Designing a minibinder against YfiR

The surface this binder covered on its target, a bacterial YfiR family protein, was made of two helical stretches, a short strand and nearby loops, mixing hydrophobic and charged side chains. All structures and binding changes here came from computer prediction, with nothing measured at the bench.

Target sequence: MRAAFVLNFLKFAEWPTATPADSASALIIAALGTDAQSAALQAGLDGKEIQGRRITVRVFQDAEQWRREGKGCQALFITPSAAETWAELRAEIAGQPVLTICESPGFCEQGGMINLYEDDHRIRFEANPAAADQAGLKLRSTLLTLATIVKTKGGK

Starting binder, a helical protein of 94 residues: SEELREEVRRAMREILDGLSDEEALEILFMYAVLDELAEKRGREEEFRRFLKKLKKYKDEKDIYEKVRELMKEYAEKVFGISEEEFERMVEEAR

Computed backbone of the complex, before any changes:
């Protein structure tokens, strides 16, 4: 998984401005799972800055630890080992402006916002802008230009 | 319009798919800088029409250099931003 892609997702997502302090606070990424992907994400992003906000990457062993200690994040990166908990996590964060990112087939069809995958030796991603809109997040058109657009399955 | 936005997405996707990862990333950030400028100055539709026209260069020998030139030219002619200033803005966005 590419930390640079996640950095760009953060640059091209727009969170609602609920309070004046939002622009001064850290951008907290919660990484669920202790896979190598979480360590790589932390090494690549922790301490970087986007538009005056410092990125802090917090790694959680599993969803249970995240529930106890990690709520309040702006982005939730779900490693492959934690991917099976997504349906439950989706309900728990419904309506919250949390950017959800995974690397598991079907994530965006299940209401996830961004899913990384490899195609022909290139890193690509799916995006579900309707899911982002429902959470109060806006994915910028520049991000969507690179994405395969996906809709939530059975959402009628 | 929504139709114009979809046409732009298809055009930009076709161009970016023909580039190396590094070339595509540079063009994407140039696009992002211009997109933000167009939004702030109320010129979104005009900019979208410019982007849509880029697809006519898809068979160019060096599509990367052609698109790069056109975006720098757009920054200067439409927004009054010199090539050096635009390159700095793109570097800062990366």
């Amino acid at each position: 998984m590419r930390a640079a892609f996640v950095l760009n997702f953060l640059k091209f997502a727009e969170w609602p401005t609920a309070t004046p302090a939002d622009s001064a606070s850290a951008l907290i990424i919660a990484a669920l799972g202790t896979d190598a992907q979480s360590a790589a994400l932390q090494a690549g992003l922790d301490g970087k800055e986007i538009q005056g906000r410092r990125i802090t990457v917090r790694v959680f062993q599993d969803a249970e630890q995240w529930r106890r200690e990690g709520k309040g994040c702006q982005a939730l990166f779900i490693t492959p080992s934690a991917a099976e908990t997504w349906a439950e996590l989706r309900a728990e964060i419904a309506g919250q402006p949390v950017l959800t990112i995974c690397e598991s087939p079907g994530f965006c069809e299940q209401g996830g916002m961004i899913n990384l995958y490899e195609d022909d030796h290139r890193i690509r991603f799916e995006a579900n802008p309707a899911a982002a809109d429902q959470a109060g997040l806006k994915l910028r058109s520049t991000l969507l230009t690179l994405a395969t657009i996906v809709k939530t399955k059975g959402g009628k | 319009s929504e139709e114009l936005r979809e046409e732009v997405r298809r055009a930009m996707r076709e161009i970016l798919d023909g580039l190396s990862d590094e070339e595509a990333l540079e063009i994407l950030f140039m696009y992002a800088v211009l997109d933000e400028l167009a939004e702030k100055r109320g010129r979104e539709e005009e900019f979208r029409r410019f982007l849509k026209k880029l697809k006519k260069y898809k068979d160019e020998k060096d599509i990367y250099e052609k698109v790069r030139e056109l975006m720098k030219e757009y920054a200067e002619k439409v927004f009054g931003i010199s090539e050096e200033e635009f390159e700095r803005m793109v570097e800062e966005a990366r």

The first candidate was E36R, in the binder's second helix. The starting design had no reliable pose, so Glu36 had no known partners. Predicted affinity increased, and this became the running best. Arg36 lay against the target's Arg140 despite their shared positive charge, a contact that did not readily explain the gain.

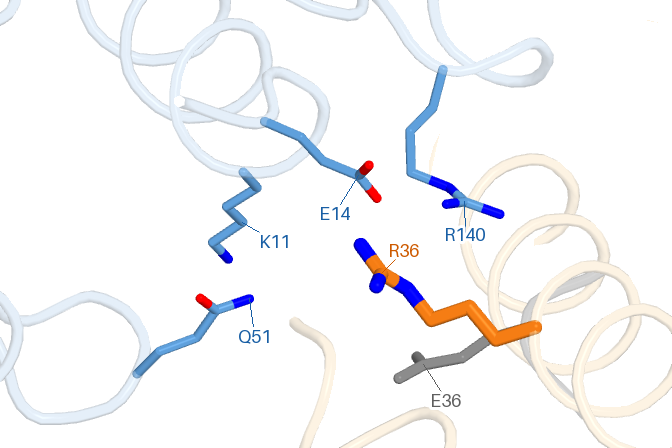
E36R near target Glu14 and Arg140, with the old side chain gray, the new one orange and target residues blue. Throughout, dashed lines are the polar contacts of just the one model drawn; the text follows the consensus of the predictions, so the two can differ.

Next came L16E, in the first helix, where the binder's Leu16 had rested on the target's Leu146. The modelled interaction got far weaker, and the mutation was dropped. No dependable pose remained, probably because a carboxylate is costly to bury against a leucine.

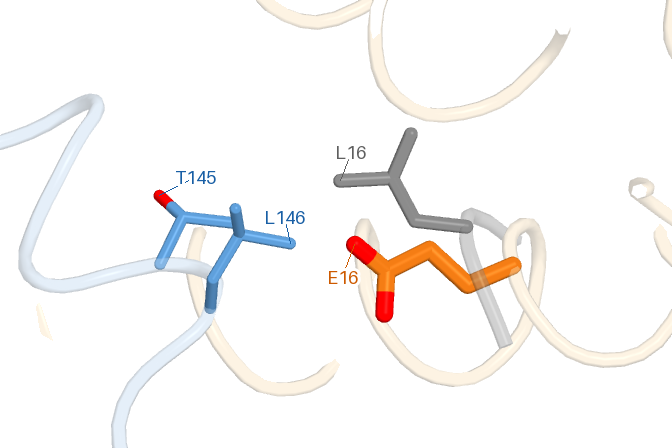
L16E laid onto the earlier pose, beside target Thr145 and Leu146.

D21Y and E39Q were tried together in the second helix. Asp21 had formed a salt bridge with target Arg122, and Glu39 with target Lys138 and Arg140. The pair came out far behind in the prediction and was discarded. The pose became uncertain, perhaps from losing those charge pairs, though neither mutation could be blamed alone.

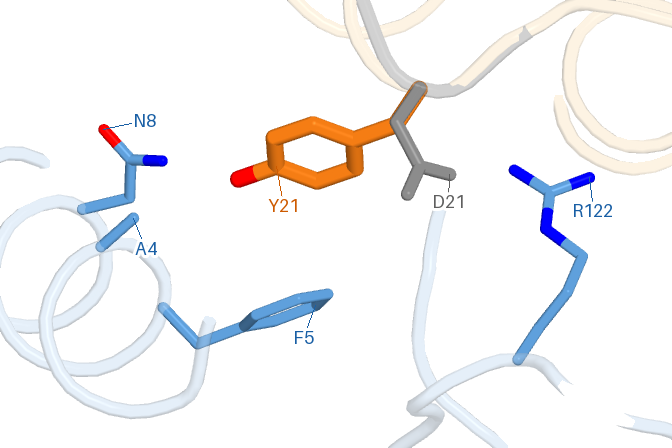
D21Y laid onto the earlier pose, near target Phe5, Asn8 and Arg122.

The next candidate combined D17W and L28V. Asp17, in the first helix, had a salt bridge to target Arg124 and a backbone hydrogen bond to Arg122; Leu28, in the second, touched target Phe12, Thr142 and Leu146. Predicted affinity decreased, so neither was kept. The model no longer placed the binder confidently. Losing the acid or shortening the hydrophobic side chain could each have mattered.

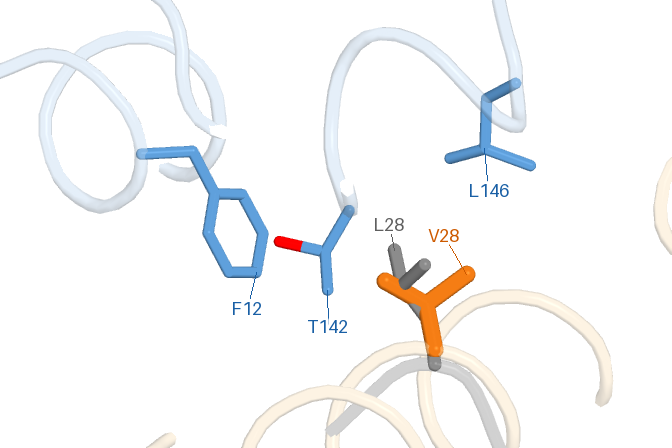
L28V with target Phe12, Thr142 and Leu146.

L19F and D35Y followed. Leu19, in the loop after the first helix, had a backbone hydrogen bond to target Arg122, while Asp35 paired with target Arg140 and hydrogen-bonded to Ser141. The modelled interface deteriorated, and the running best stood. With no settled pose to inspect, the added bulk and the lost charge both remained suspects.

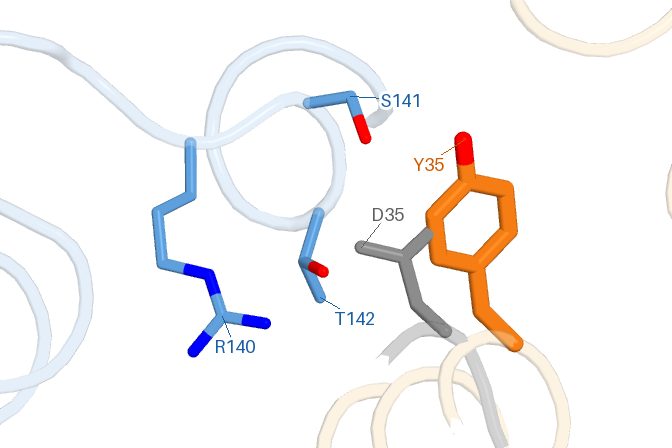
D35Y beside target Arg140, Ser141 and Thr142.

A32G and R36Y changed neighboring turns of the second helix, where Ala32 sat against target Phe12 and Thr142, and Arg36 against Arg140. This candidate was predicted to bind more weakly and was set aside. Its pose was unreliable. Glycine removes a methyl group and tends to loosen helices, but losing the arginine may also have contributed.

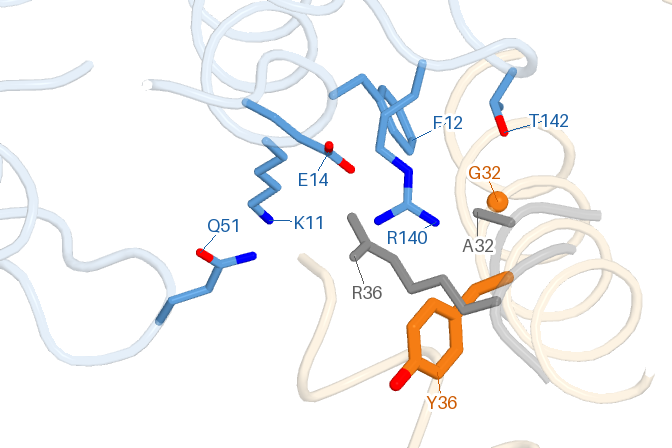
R36Y and A32G, with target Phe12, Glu14, Arg140 and Thr142.

L25W replaced a second-helix leucine that only grazed target Asn8. The modelled interaction got much stronger, giving a new running best. Trp25 reached target Phe5, Asn8, Phe9, Phe12, Phe125, Leu143 and Leu146, so its broad ring probably filled a hydrophobic hollow that leucine had left open. Elsewhere, binder Asp21 gained contact with Phe5, and Ala32 a backbone hydrogen bond to Arg140. Binder Asp35 and Glu39 lost their salt bridges to Arg140, and Asp35 its bond to Ser141, apparently an affordable price.

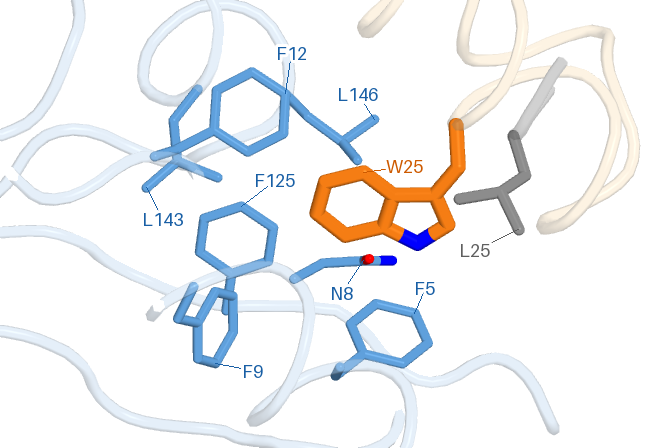
L25W among target Phe5, Asn8, Phe9, Phe12, Phe125, Leu143 and Leu146.

I63F altered a residue in the fourth helix with no consistent target contact. Predicted affinity decreased sharply, and isoleucine stayed. Phe63 did not engage the target either, yet binder Ala32 lost its hold on Phe12 and Arg140, and Asp35 on Thr142. The larger ring may have disturbed the binder's own packing and shifted its binding helix.

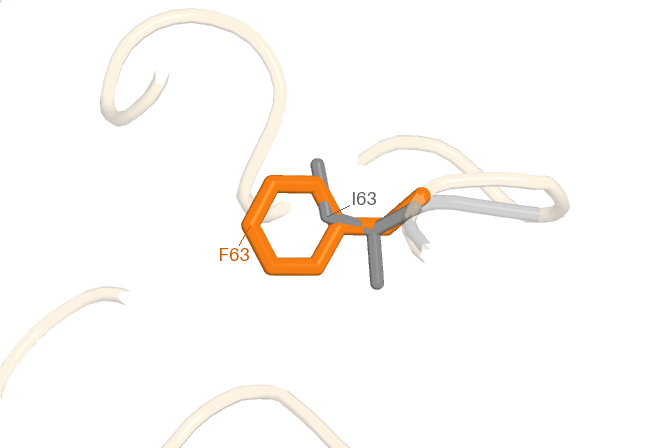
I63F, with the old binder laid onto the new pose and no target residue close enough to draw.

Then came V8I with R36E. Val8, in the first helix, had no regular target partner; Arg36 by now formed a salt bridge with target Glu14 while staying near Arg140. The candidate came out behind in the prediction and went no further. Ile8 stayed off the interface, Glu36 only brushed Arg140, and binder Ala32 lost its Phe12 and Arg140 contacts. Losing the Glu14 pairing was a plausible cause, though it was not isolated.

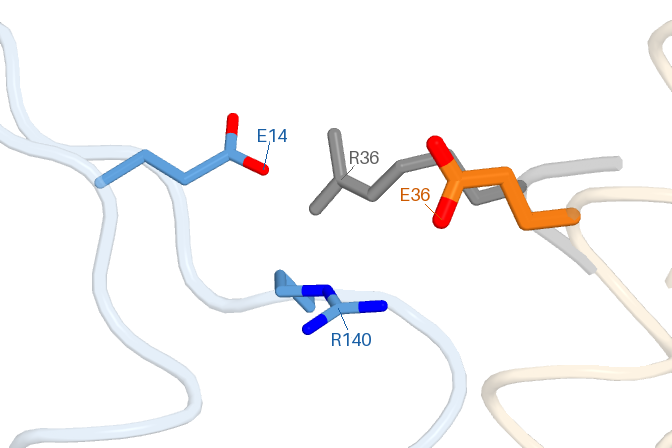
R36E with target Glu14 and Arg140.

R13I and R36L swapped arginines for hydrophobic residues. Arg13, in the first helix near target Arg124, had touched Leu146 and hydrogen-bonded to the backbone of Leu146 and Ala147; Arg36 had paired with target Glu14. The modelled interface deteriorated greatly, and both arginines were retained. Ile13 merely skimmed Arg124, as Leu36 did Arg140, while binder Trp25 and Ala32 also lost contacts. The arginines' polar bonds apparently outweighed any repulsion from their positive neighbors.

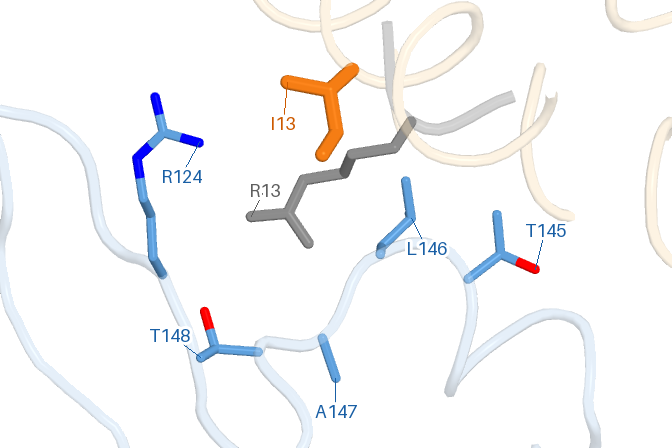
R13I near target Arg124, Leu146 and Ala147.

D21F was paired with A32V. Asp21 had touched target Phe5 and formed a salt bridge with Arg122; Ala32 had met Phe12 and Thr142, with its backbone bonded to Arg140. The pair was predicted to bind far more weakly and was abandoned. No trustworthy pose emerged. Branched valine may have crowded a tight spot, although Phe21 could share responsibility.

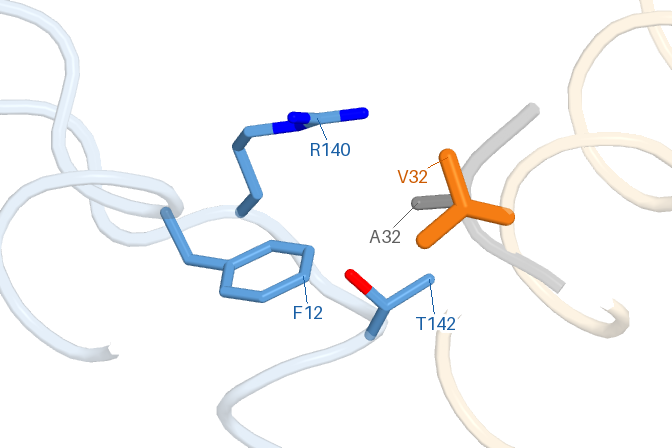
A32V with target Phe12, Arg140 and Thr142.

Another candidate joined E2R to D21Y. Glu2, at the start of the first helix, had no lasting target contact, and Asp21 still met target Phe5 and Arg122. The modelled interface improved, and both mutations entered the running best. Arg2 stayed clear of the target. Tyr21 lay against Phe5, Arg122 and Ile123 and hydrogen-bonded to the Ile123 backbone, while binder Trp25 lost Phe125. Tyrosine's ring and hydroxyl probably suited this partly polar edge. Its earlier setback had come alongside E39Q and without Trp25, so context likely mattered.

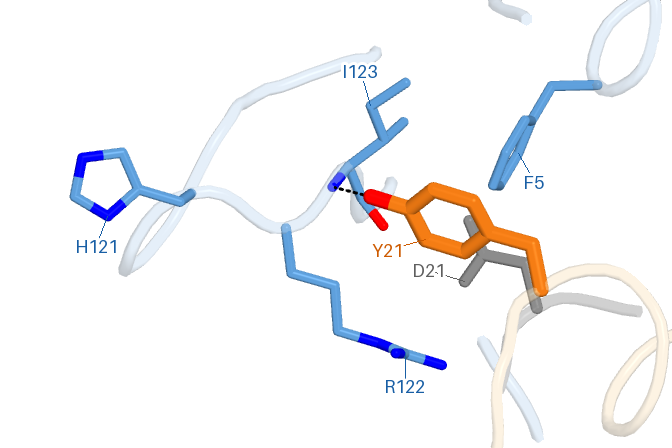
D21Y with target Phe5, His121, Arg122 and Ile123.

Y21D and R36E restored the original acids, replacing Tyr21 at target Phe5, Arg122 and Ile123, and Arg36 at Glu14 and Arg140. The modelled interaction got weaker, leaving the running best unchanged. Asp21 recovered the Arg122 salt bridge but lacked the Ile123 contacts, and Glu36 hardly reached Arg140. Binder Trp25 regained Phe125 and Asp17 a backbone bond to Arg122, evidently too little to compensate.

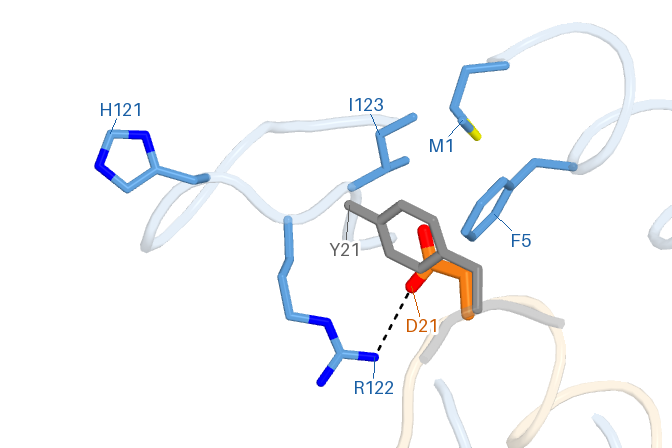
Y21D near target Phe5, Arg122 and Ile123.

A24M came with E83P. Ala24, in the second helix, had scarcely touched target Arg122, and Glu83, in the fifth, had no stable target contact. Predicted affinity increased, and both were carried forward. Met24 reached target Phe5 and Leu146, and binder Leu28 gained Leu143, while Pro83 remained off the interface. Methionine plausibly extended the hydrophobic packing, but an effect of proline on the fold could not be excluded.

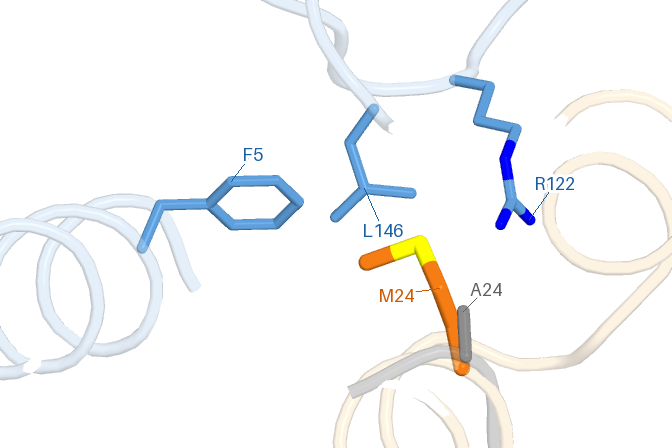
A24M with target Phe5, Arg122 and Leu146.

S20D and M24Q changed a loop serine with no persistent target contact and the methionine lying on target Phe5 and Leu146. Predicted affinity was about the same, and the running best was kept. Asp20 lightly touched Arg122, Gln24 retained only Leu146, and binder Leu28 lost Leu146. Either position 24 tolerated a long polar side chain, or the mutations offset each other.

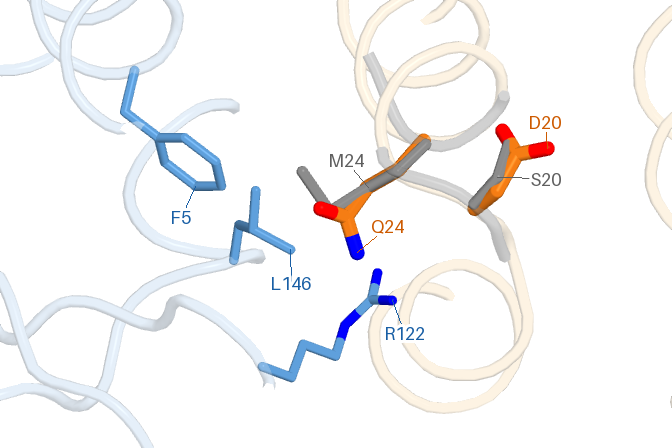
M24Q and S20D near target Phe5, Arg122 and Leu146.

The best design overall carried E2R, D21Y, A24M, L25W, E36R and E83P. It had a confident modelled interface and was predicted to bind far more tightly than the start.

Final sequence: SRELREEVRRAMREILDGLSYEEMWEILFMYAVLDRLAEKRGREEEFRRFLKKLKKYKDEKDIYEKVRELMKEYAEKVFGISPEEFERMVEEAR

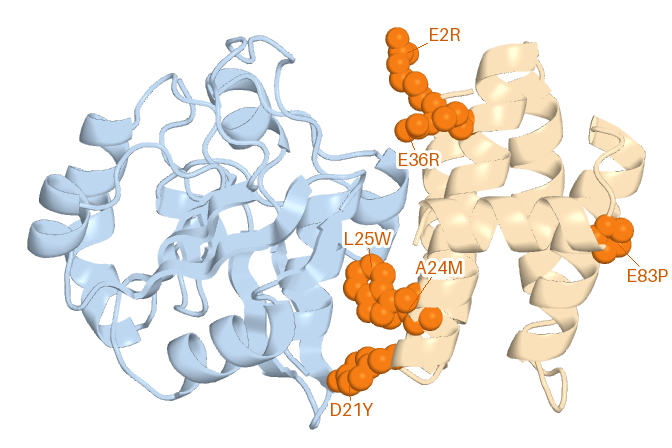
The final complex, with the target pale blue, the binder pale orange and side chains differing from the start as orange spheres.

For this target, the predictions favored hydrophobic coverage of Phe5, Phe12, Leu143 and Leu146, above all by a large aromatic at binder position 25, supported by Leu16, Leu28, Phe29 and a long side chain at 24. Around that patch they favored arginine at 36 facing target Glu14. Evidence from paired mutations also pointed to tyrosine at 21 and arginine at 13 for bonds to the target's backbone, an acid at 17 for target Arg124, and alanine at 32. They disfavored a negative charge at 16, trading away both Arg13 and Arg36, and an aromatic at 63, even though that position lay off the interface.